Fitting a nanobody to ribosomal protein bL28

A surface that mixes positive charges with hydrophobic side chains poses a double problem: a binder has to cover the nonpolar groups while leaving the charges with water or a polar partner. The site on bacterial large ribosomal subunit protein bL28 was of this kind, with arginines on its strands and lysines among the leucines of its helices.

The target sequence was: MAQVCEFTGIRPLKGNQVSHANNKTRTRQNPNMRSKRFFIPELNRTVRVRVTSNAMRTIDKLGGFSQALLRGNSKNFSHKLQLLRKALQN

The starting binder was a nanobody (VHH) of 114 residues: QVQLVESGGGLVQAGGSLRLSCAASGSTSGAIFEGWYRQAPGKQRELVAAILINGSIDYADSVKGRFTLSRDNAKNTVYLQMNSLKPEDTAVYYCNVLLDTDYWGQGTQVTVSS

Computed backbone of the complex, before any changes:
């Protein structure tokens, strides 16, 4: 499910999509969805995570990616983030 | 790049056993997790079993006691031993390794007939 924010679970909405000329397949976009790299000091690892701009602001507000995994609403996380959270809670 | 090659799927009667293998064609050293997901028709992909970077193994409740995940470091291969198989275990099983990003196998079909 490539077009869902892994942190917030926000699904693609057509309101922000820009149609491709002469292409009948529409790409779904949530606002400013990006693949971002996050360093996890506790694991000494970097991961790539697909997130919206809103998720980035929330992650920063929570004190960085590791804290966001521990303090965020895990029911909205992708399976990858749920496993990362579990690895951090050890 | 890492390529994952699954094997060991097939058709088996309820109560039977299968062993799935996932051989990696590149270094998986330092993986955050490696293991198996499955997806039955009409259902979302779900975790079956994973080895986490801290060494612990996480199993889905539905497979605990029946499935065993193990790793052969010399062969760079992860195994899923599936015993006491039930029709509910019928699914495509996907090998997954998380390094900096996800790597997935193409999937292997497991069909359990009653």
């Amino acid at each position: 499910m490539a077009q869902v924010c892994e942190f917030t679970g926000i699904r693609p909405l057509k309101g922000n999509q820009v149609s491709h000329a002469n292409n009948k397949t529409r790409t779904r976009q949530n606002p400013n969805m990006r693949s971002k790299r996050f360093f996890i000091p506790e694991l000494n690892r970097t991961v790539r995570v697909r997130v919206t701009s809103n998720a980035m602001r929330t992650i920063d507000k929570l004190g960085g990616f590791s804290q966001a995994l521990l303090r965020g609403n895990s029911k909205n996380f992708s399976h990858k983030l749920q496993l990362l959270r579990k690895a951090l809670q050890n | 790049q890492v390529q994952l090659v699954e094997s060991g799927g097939g058709l088996v009667q309820a109560g039977g056993s299968l062993r799935l293998s996932c051989a990696a064609s590149g270094s998986t050293s330092g993986a955050i997790f490696e293991g198996w997901y499955r997806q039955a028709p009409g259902k979302q992909r779900e975790l079956v079993a994973a080895i986490l970077i801290n060494g612990s193994i996480d199993y889905a409740d539905s497979v605990k006691g029946r499935f065993t995940l193990s790793r052969d470091n010399a062969k760079n291969t992860v195994y899923l031993q599936m015993n006491s198989l039930k029709p509910e275990d019928t699914a495509v099983y996907y090998c997954n390794v998380l390094l900096d990003t996800d790597y997935w196998g193409q999937g292997t079909q497991v069909t359990v007939s009653s």

Residues are numbered sequentially along each chain, without an antibody numbering scheme. All structures and binding effects here were computed, and would need confirming by experiment.

In the starting model, binder Ile32 and Phe33 in CDR1, Leu52 in CDR2 and Leu98 in CDR3 gathered around target Leu83 and Leu84. Binder Asp58 and Asp102 formed salt bridges with target Lys86 and Lys80, respectively. Each candidate was made from, and compared with, the best design so far, called the parent.

With N54D and D102A together, the first candidate was predicted to fall far behind the parent. Binder Asn54 in CDR2 had rested against target Asn90, and Asp102 in CDR3 had paired with target Lys80. The mutant could not be placed reliably on the target, and neither mutation could be blamed alone.

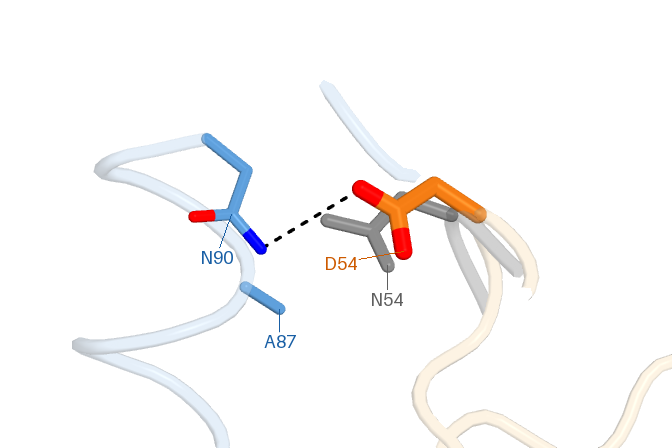
N54D is shown near target Ala87 and Asn90, with the old side chain gray, the new one orange and the target residues blue. Each close-up shows one of several predicted models, with close polar atoms joined by dashes; only those that persist from model to model count as bonds in the text.

The D100A mutant was expected to bind about as well as the parent. This CDR3 residue made a hydrogen bond from its backbone to that of target Arg48. Alanine kept the bond, which suggested that the aspartate side chain had contributed little.

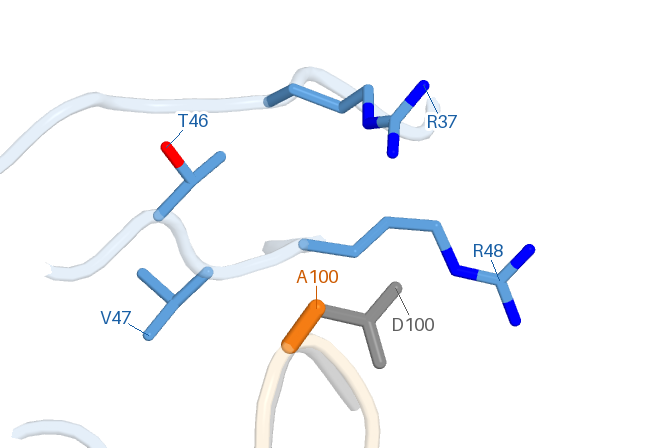
D100A is shown with target Arg37, Thr46, Val47 and Arg48.

Two mutations were then made together, I32S and D58W, and the computed outcome was a steep decline. Binder Ile32 had touched target Arg45 and Leu84, while Asp58 in CDR2 had paired with target Lys86. No dependable complex emerged, so the cause might have been lost hydrophobic surface, lost charge or the bulk of tryptophan.

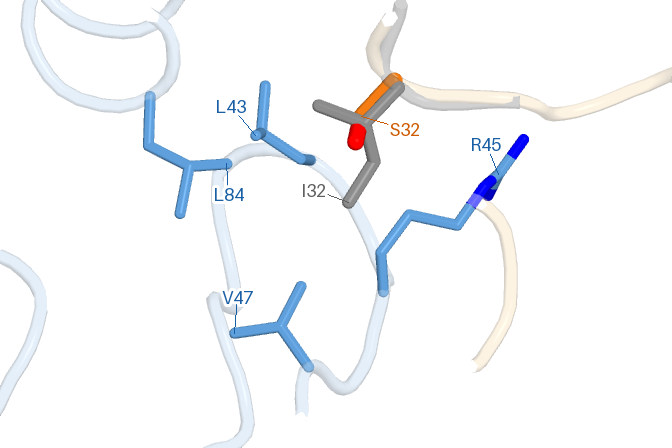
I32S is laid onto the parent's pose, beside target Leu43, Arg45, Val47 and Leu84.

I32K with F33W greatly weakened predicted binding. In the parent, these CDR1 neighbours covered target Arg45, Lys80, Leu83 and Leu84, whereas the mutant's position was uncertain. Lysine would bring a positive charge to a partly nonpolar, partly basic spot, and tryptophan would need more room, but their effects were not separated.

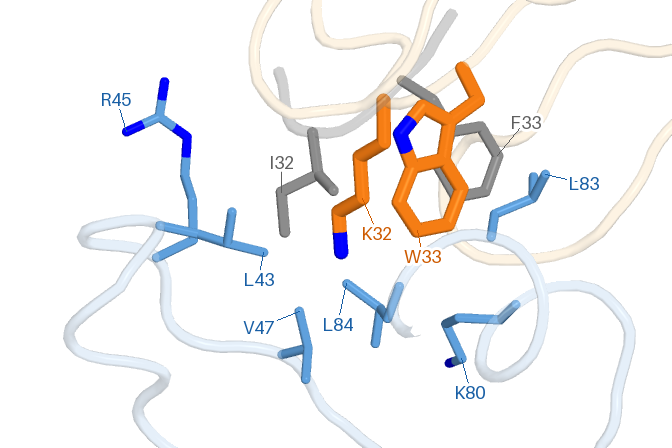
I32K and F33W are shown with target Arg45, Lys80, Leu83 and Leu84.

If tested, D100G would be expected to come out roughly level with the parent. Glycine preserved the backbone hydrogen bond to target Arg48, as alanine had. That contact evidently required no side chain at all.

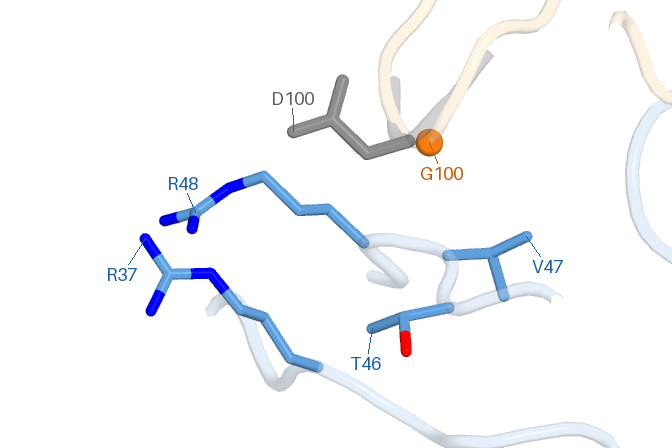
D100G is shown near target Arg37, Thr46, Val47 and Arg48.

The L98E mutant was predicted to bind far less tightly than the parent. Binder Leu98 had lain against target Lys80 and Leu84, and glutamate gave no trustworthy binding arrangement. Although a lysine was nearby, the cost of stripping water from a carboxylate probably outweighed any attraction. The starting design remained the parent.

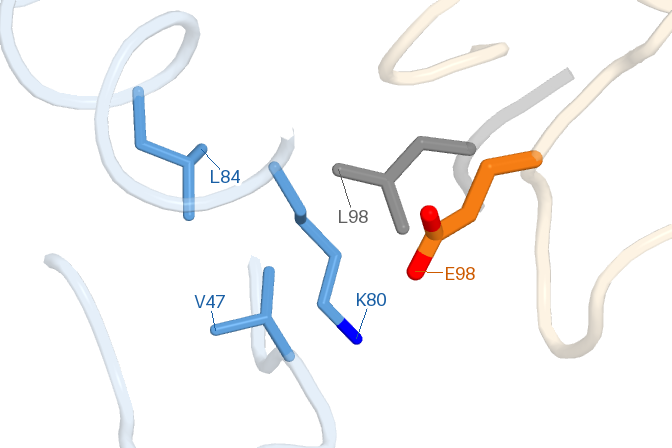
L98E is shown with target Val47, Lys80 and Leu84.

The next mutation was D100E, and the computed outcome was an improvement. Longer by one methylene, glutamate kept the backbone bond, formed salt bridges with target Arg37 and Arg48, and lay against target Thr46 and Val47. Elsewhere, the binder's own framework Arg45 gained a backbone hydrogen bond to target His79. The extra reach plausibly helped in this background, though that did not establish the salt bridges as necessary. This candidate became the parent.

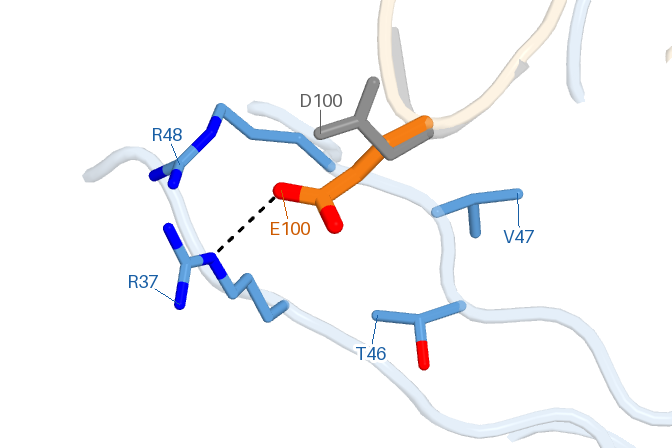
D100E is shown among target Arg37, Thr46, Val47 and Arg48.

E100K sharply weakened modelled binding. The backbone bond to target Arg48 survived, but the salt bridges and packing disappeared, and the lysine's positive charge sat close to target Arg37. Since uncharged residues had been tolerated here, repulsion was the likeliest explanation.

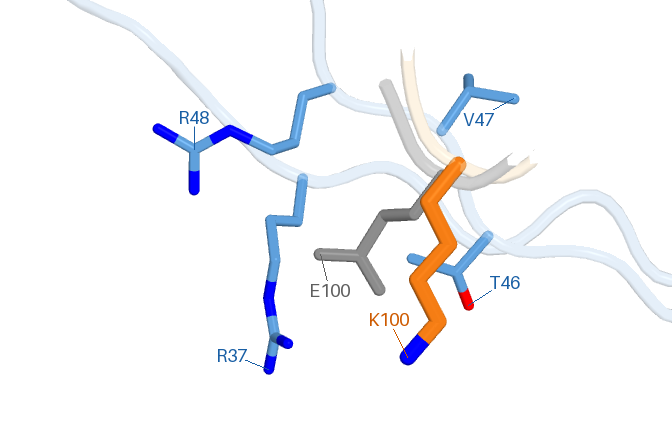
E100K is shown with target Arg37, Thr46, Val47 and Arg48.

A candidate carrying G30R and F33Y was predicted to come out ahead of the parent. In CDR1, Arg30 kept glycine's backbone hydrogen bond to target Arg45, settled against that residue despite their like charges, and donated a hydrogen bond to the backbone of target Asn44. Tyr33 touched target Lys80 and Leu83, as phenylalanine had. Binder Ile53 also reached target Leu43, and binder Asn54 bonded to the backbone of target Ala87. The credit could not be divided, and both mutations were carried forward.

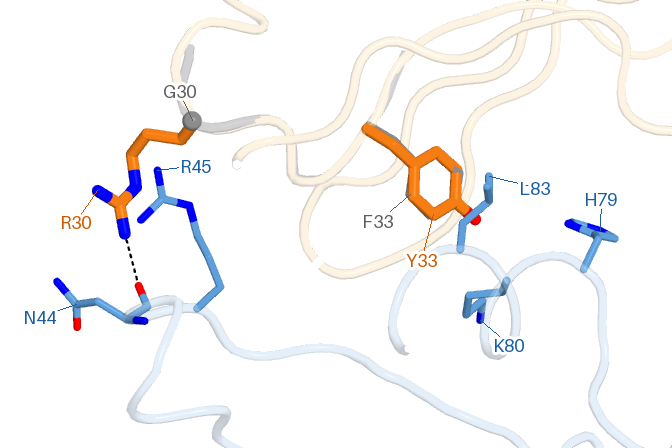
G30R and F33Y are shown with target Asn44, Arg45, His79, Lys80 and Leu83.

The I53L mutant was expected to bind less tightly than the parent. Leucine at this CDR2 position still met target Leu43 and Arg45, and binder Asp58 gained contact with target Leu83, but binder Asn54 lost its bond to target Ala87. Moving the side chain's branch point may have shifted the loop.

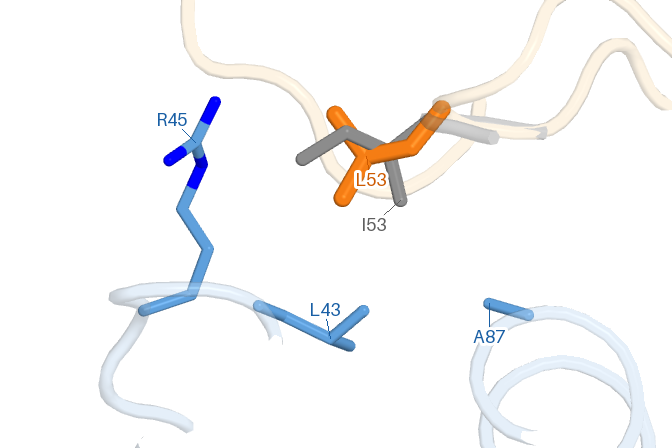
I53L is shown beside target Leu43, Arg45 and Ala87.

The neighbouring position received N54K, and predicted binding improved. Lysine exchanged the hydrogen bond to the backbone of target Ala87 for one to that of Leu88, and leaned on target Asn90. A long side chain tipped with an amine plausibly suited the exposed carbonyls at the helix end. Binder Tyr33 and framework Tyr37 also gained hydrogen bonds to the backbones of target Lys80 and His79, respectively. Tyr33 moved its packing from target Lys80 to Leu84, which binder Leu98 ceased to touch. This candidate became the parent.

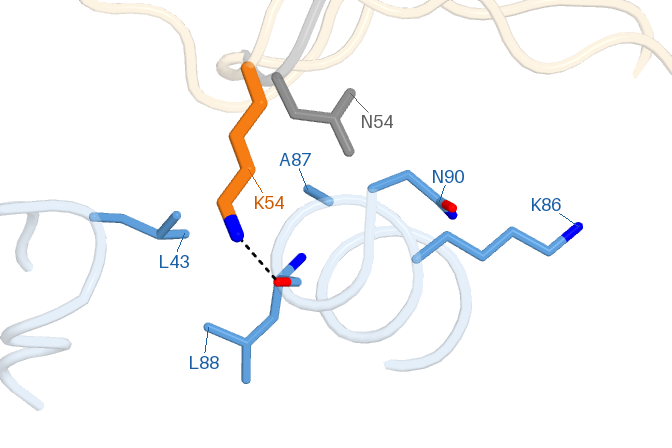
N54K is shown with target Lys86, Ala87, Leu88 and Asn90.

I32G severely weakened computed binding. Isoleucine had spanned target Arg45 and Leu84, and with glycine the complex could no longer be modelled with confidence. This single mutation showed that position 32 mattered in itself, probably through hydrophobic packing, although glycine could also have loosened CDR1.

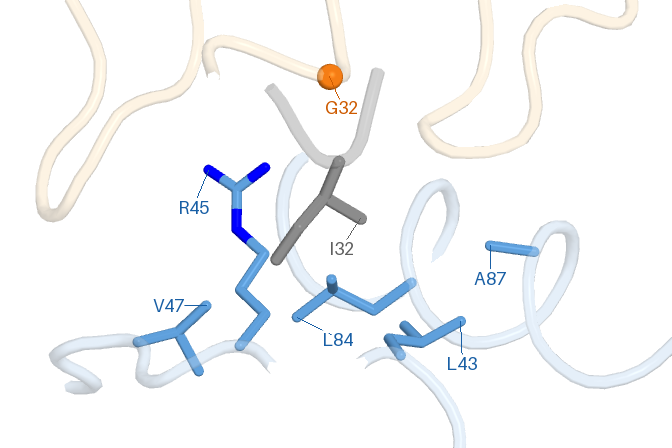
I32G is shown with target Leu43, Arg45, Val47, Leu84 and Ala87.

In a test, D58Q would be expected to finish about even with the parent. Glutamine stayed against target Lys86 without the salt bridge. Binder Ser56 gained contact with target Asn90, while binder Tyr33 left target Leu84 and binder Asp102 lost its salt bridge to target Lys80. Neither ion pair seemed essential, and the parent was kept.

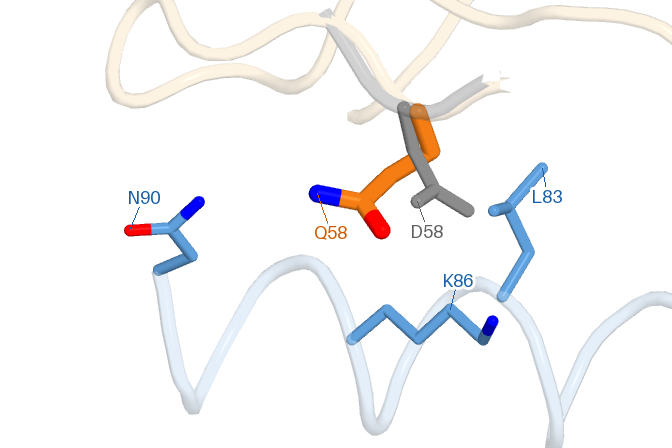
D58Q is shown near target Leu83, Lys86 and Asn90.

The L98F mutant was predicted to hold the target less firmly than the parent. The ring kept contact with target Lys80 and added Val47 and Leu84. However, binder Tyr33 and Tyr37 lost their hydrogen bonds to the target backbone, and Tyr33 lost its packing against target Leu84. The added local contact apparently came at the expense of better interactions nearby.

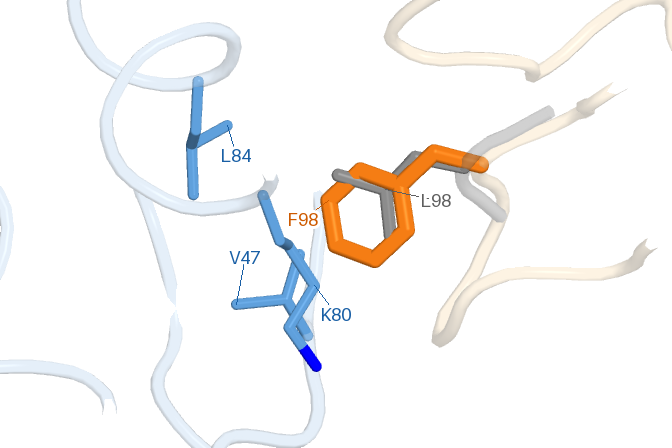
L98F is shown with target Val47, Lys80 and Leu84.

Another CDR3 mutation, T101Q, brought essentially no change in predicted binding. Threonine had rested on target Arg48, whereas glutamine found no lasting partner on the target. That contact seemed to be worth little, and the mutation was not adopted.

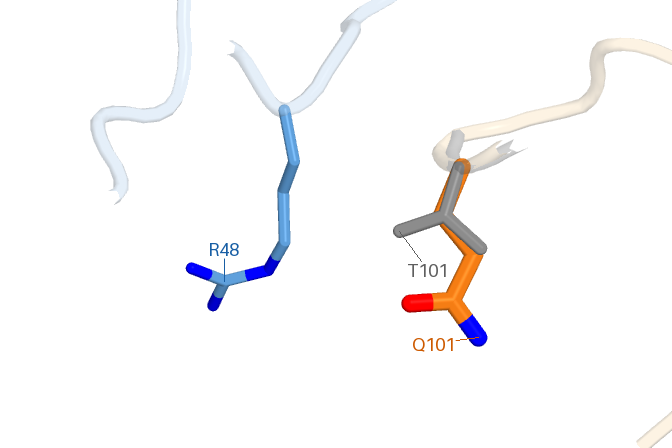
T101Q is shown beside target Arg48.

I53V left modelled binding much as it was. Valine kept contact with target Leu43 but no longer reached target Arg45, and binder Lys54 now touched Leu43 too. Binder Tyr33 lost contact with target Leu84, and binder Asp102 lost its salt bridge. Valine shares isoleucine's branching at the beta carbon, which might explain why it was tolerated where leucine had not been. The parent retained Ile53.

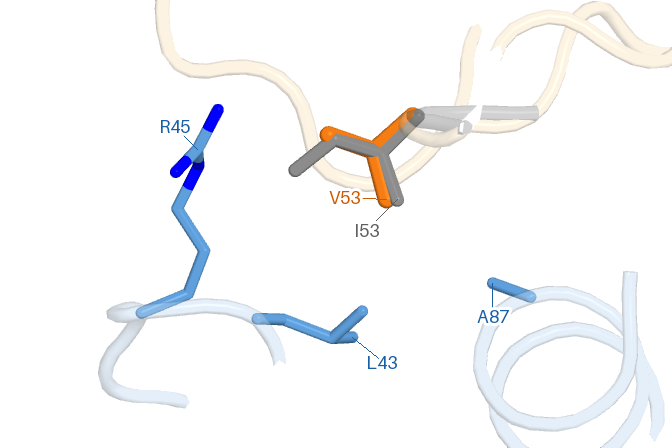
I53V is shown with target Leu43, Arg45 and Ala87.

Combining I53L with L98Y was predicted to leave the binder far behind the parent. Leu53 kept contact with target Leu43 and Arg45, and Tyr98 touched target Val47 as well as Lys80. Binder Tyr33 and Tyr37 again lost their hydrogen bonds, and Tyr33 shifted from target Leu84 to Lys80. The pattern resembled that of L98F, but I53L had been unfavorable earlier, so both mutations may have contributed.

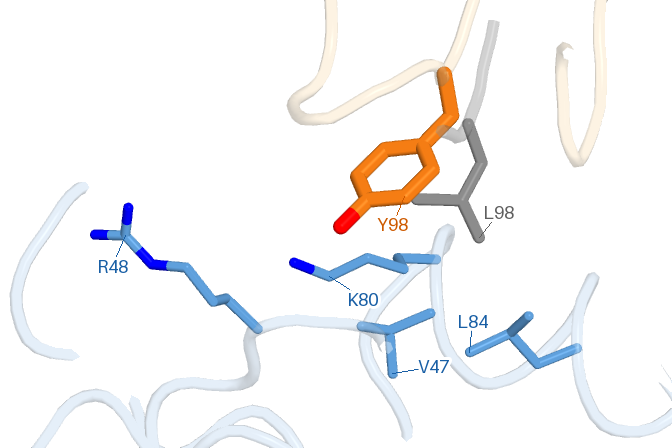
L98Y is shown with target Val47, Arg48, Lys80 and Leu84.

The L98V mutant was expected to bind much more weakly than the parent. Valine still touched target Lys80, binder Ile32 gained target Val47, and binder Lys54 bonded to the backbone of target Asn90. Yet the same tyrosine hydrogen bonds vanished, and Tyr33 again moved from target Leu84 to Lys80. With smaller and larger residues both disturbing these neighbours, leucine's shape seemed important, although the contacts did not explain why valine cost more than phenylalanine.

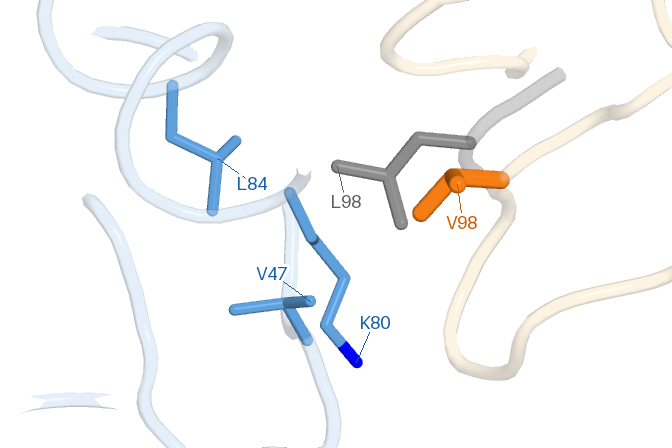
L98V is shown near target Val47, Lys80 and Leu84.

The mutation E100A was made, and the computed outcome was little or no change. Alanine kept the backbone bond to target Arg48 but gave up both salt bridges and the contacts with target Thr46 and Val47. Binder Tyr33 also left target Leu84, and binder Asp102 lost its salt bridge. The contacts did not explain this tolerance, given the earlier gain from glutamate. Perhaps the mutations adopted since had made it less important. The parent was kept.

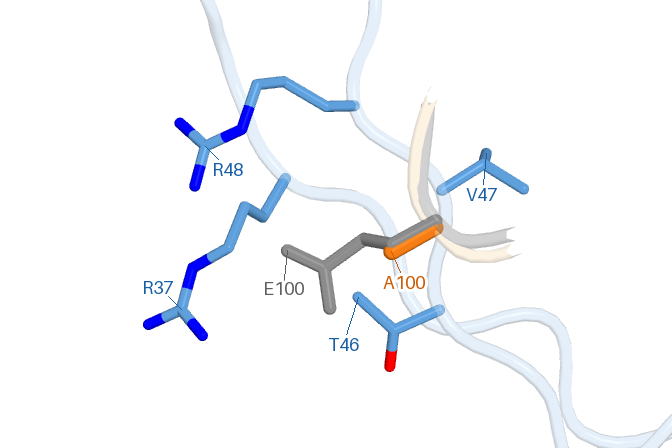
E100A is shown with target Arg37, Thr46, Val47 and Arg48.

The best design overall carried G30R, F33Y, N54K and D100E. It had a confidently modelled interface and was predicted to bind far better than the starting nanobody.

Its sequence was: QVQLVESGGGLVQAGGSLRLSCAASGSTSRAIYEGWYRQAPGKQRELVAAILIKGSIDYADSVKGRFTLSRDNAKNTVYLQMNSLKPEDTAVYYCNVLLETDYWGQGTQVTVSS

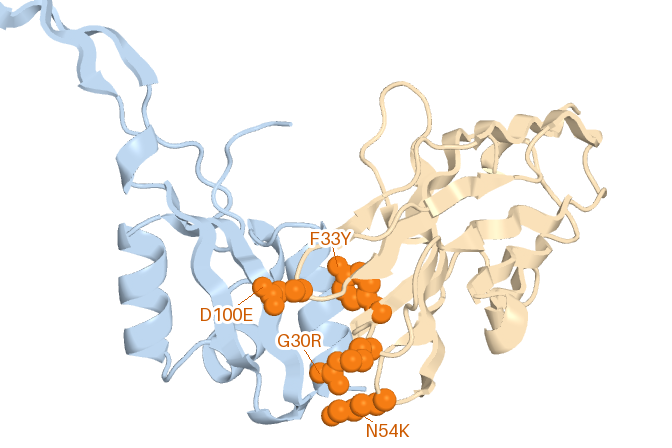
The whole final complex is shown with the target pale blue, the binder pale orange and the side chains that differ from the start as orange spheres.

The predictions favored a binder with a closely fitted hydrophobic centre: isoleucine at position 32 against target Arg45 and Leu84, and leucine at 98 against target Lys80. Around it they favored hydrogen bonds to the target's helical backbone, from tyrosines at binder positions 33 and 37 and lysine at 54, along with a beta-branched residue at 53 facing target Leu43. The gain from binder Arg30 and Tyr33 was established only for the pair.

Salt bridges counted for less than this basic surface might suggest. Binder position 100 supplied a backbone bond to target Arg48, with glutamate helpful at first but replaceable by alanine later, and positions 58 and 101 tolerated glutamine. In the binder, the predictions argued against a positive charge at 100, leucine at 53, removing the side chain at 32, and a charged, smaller or aromatic residue at 98.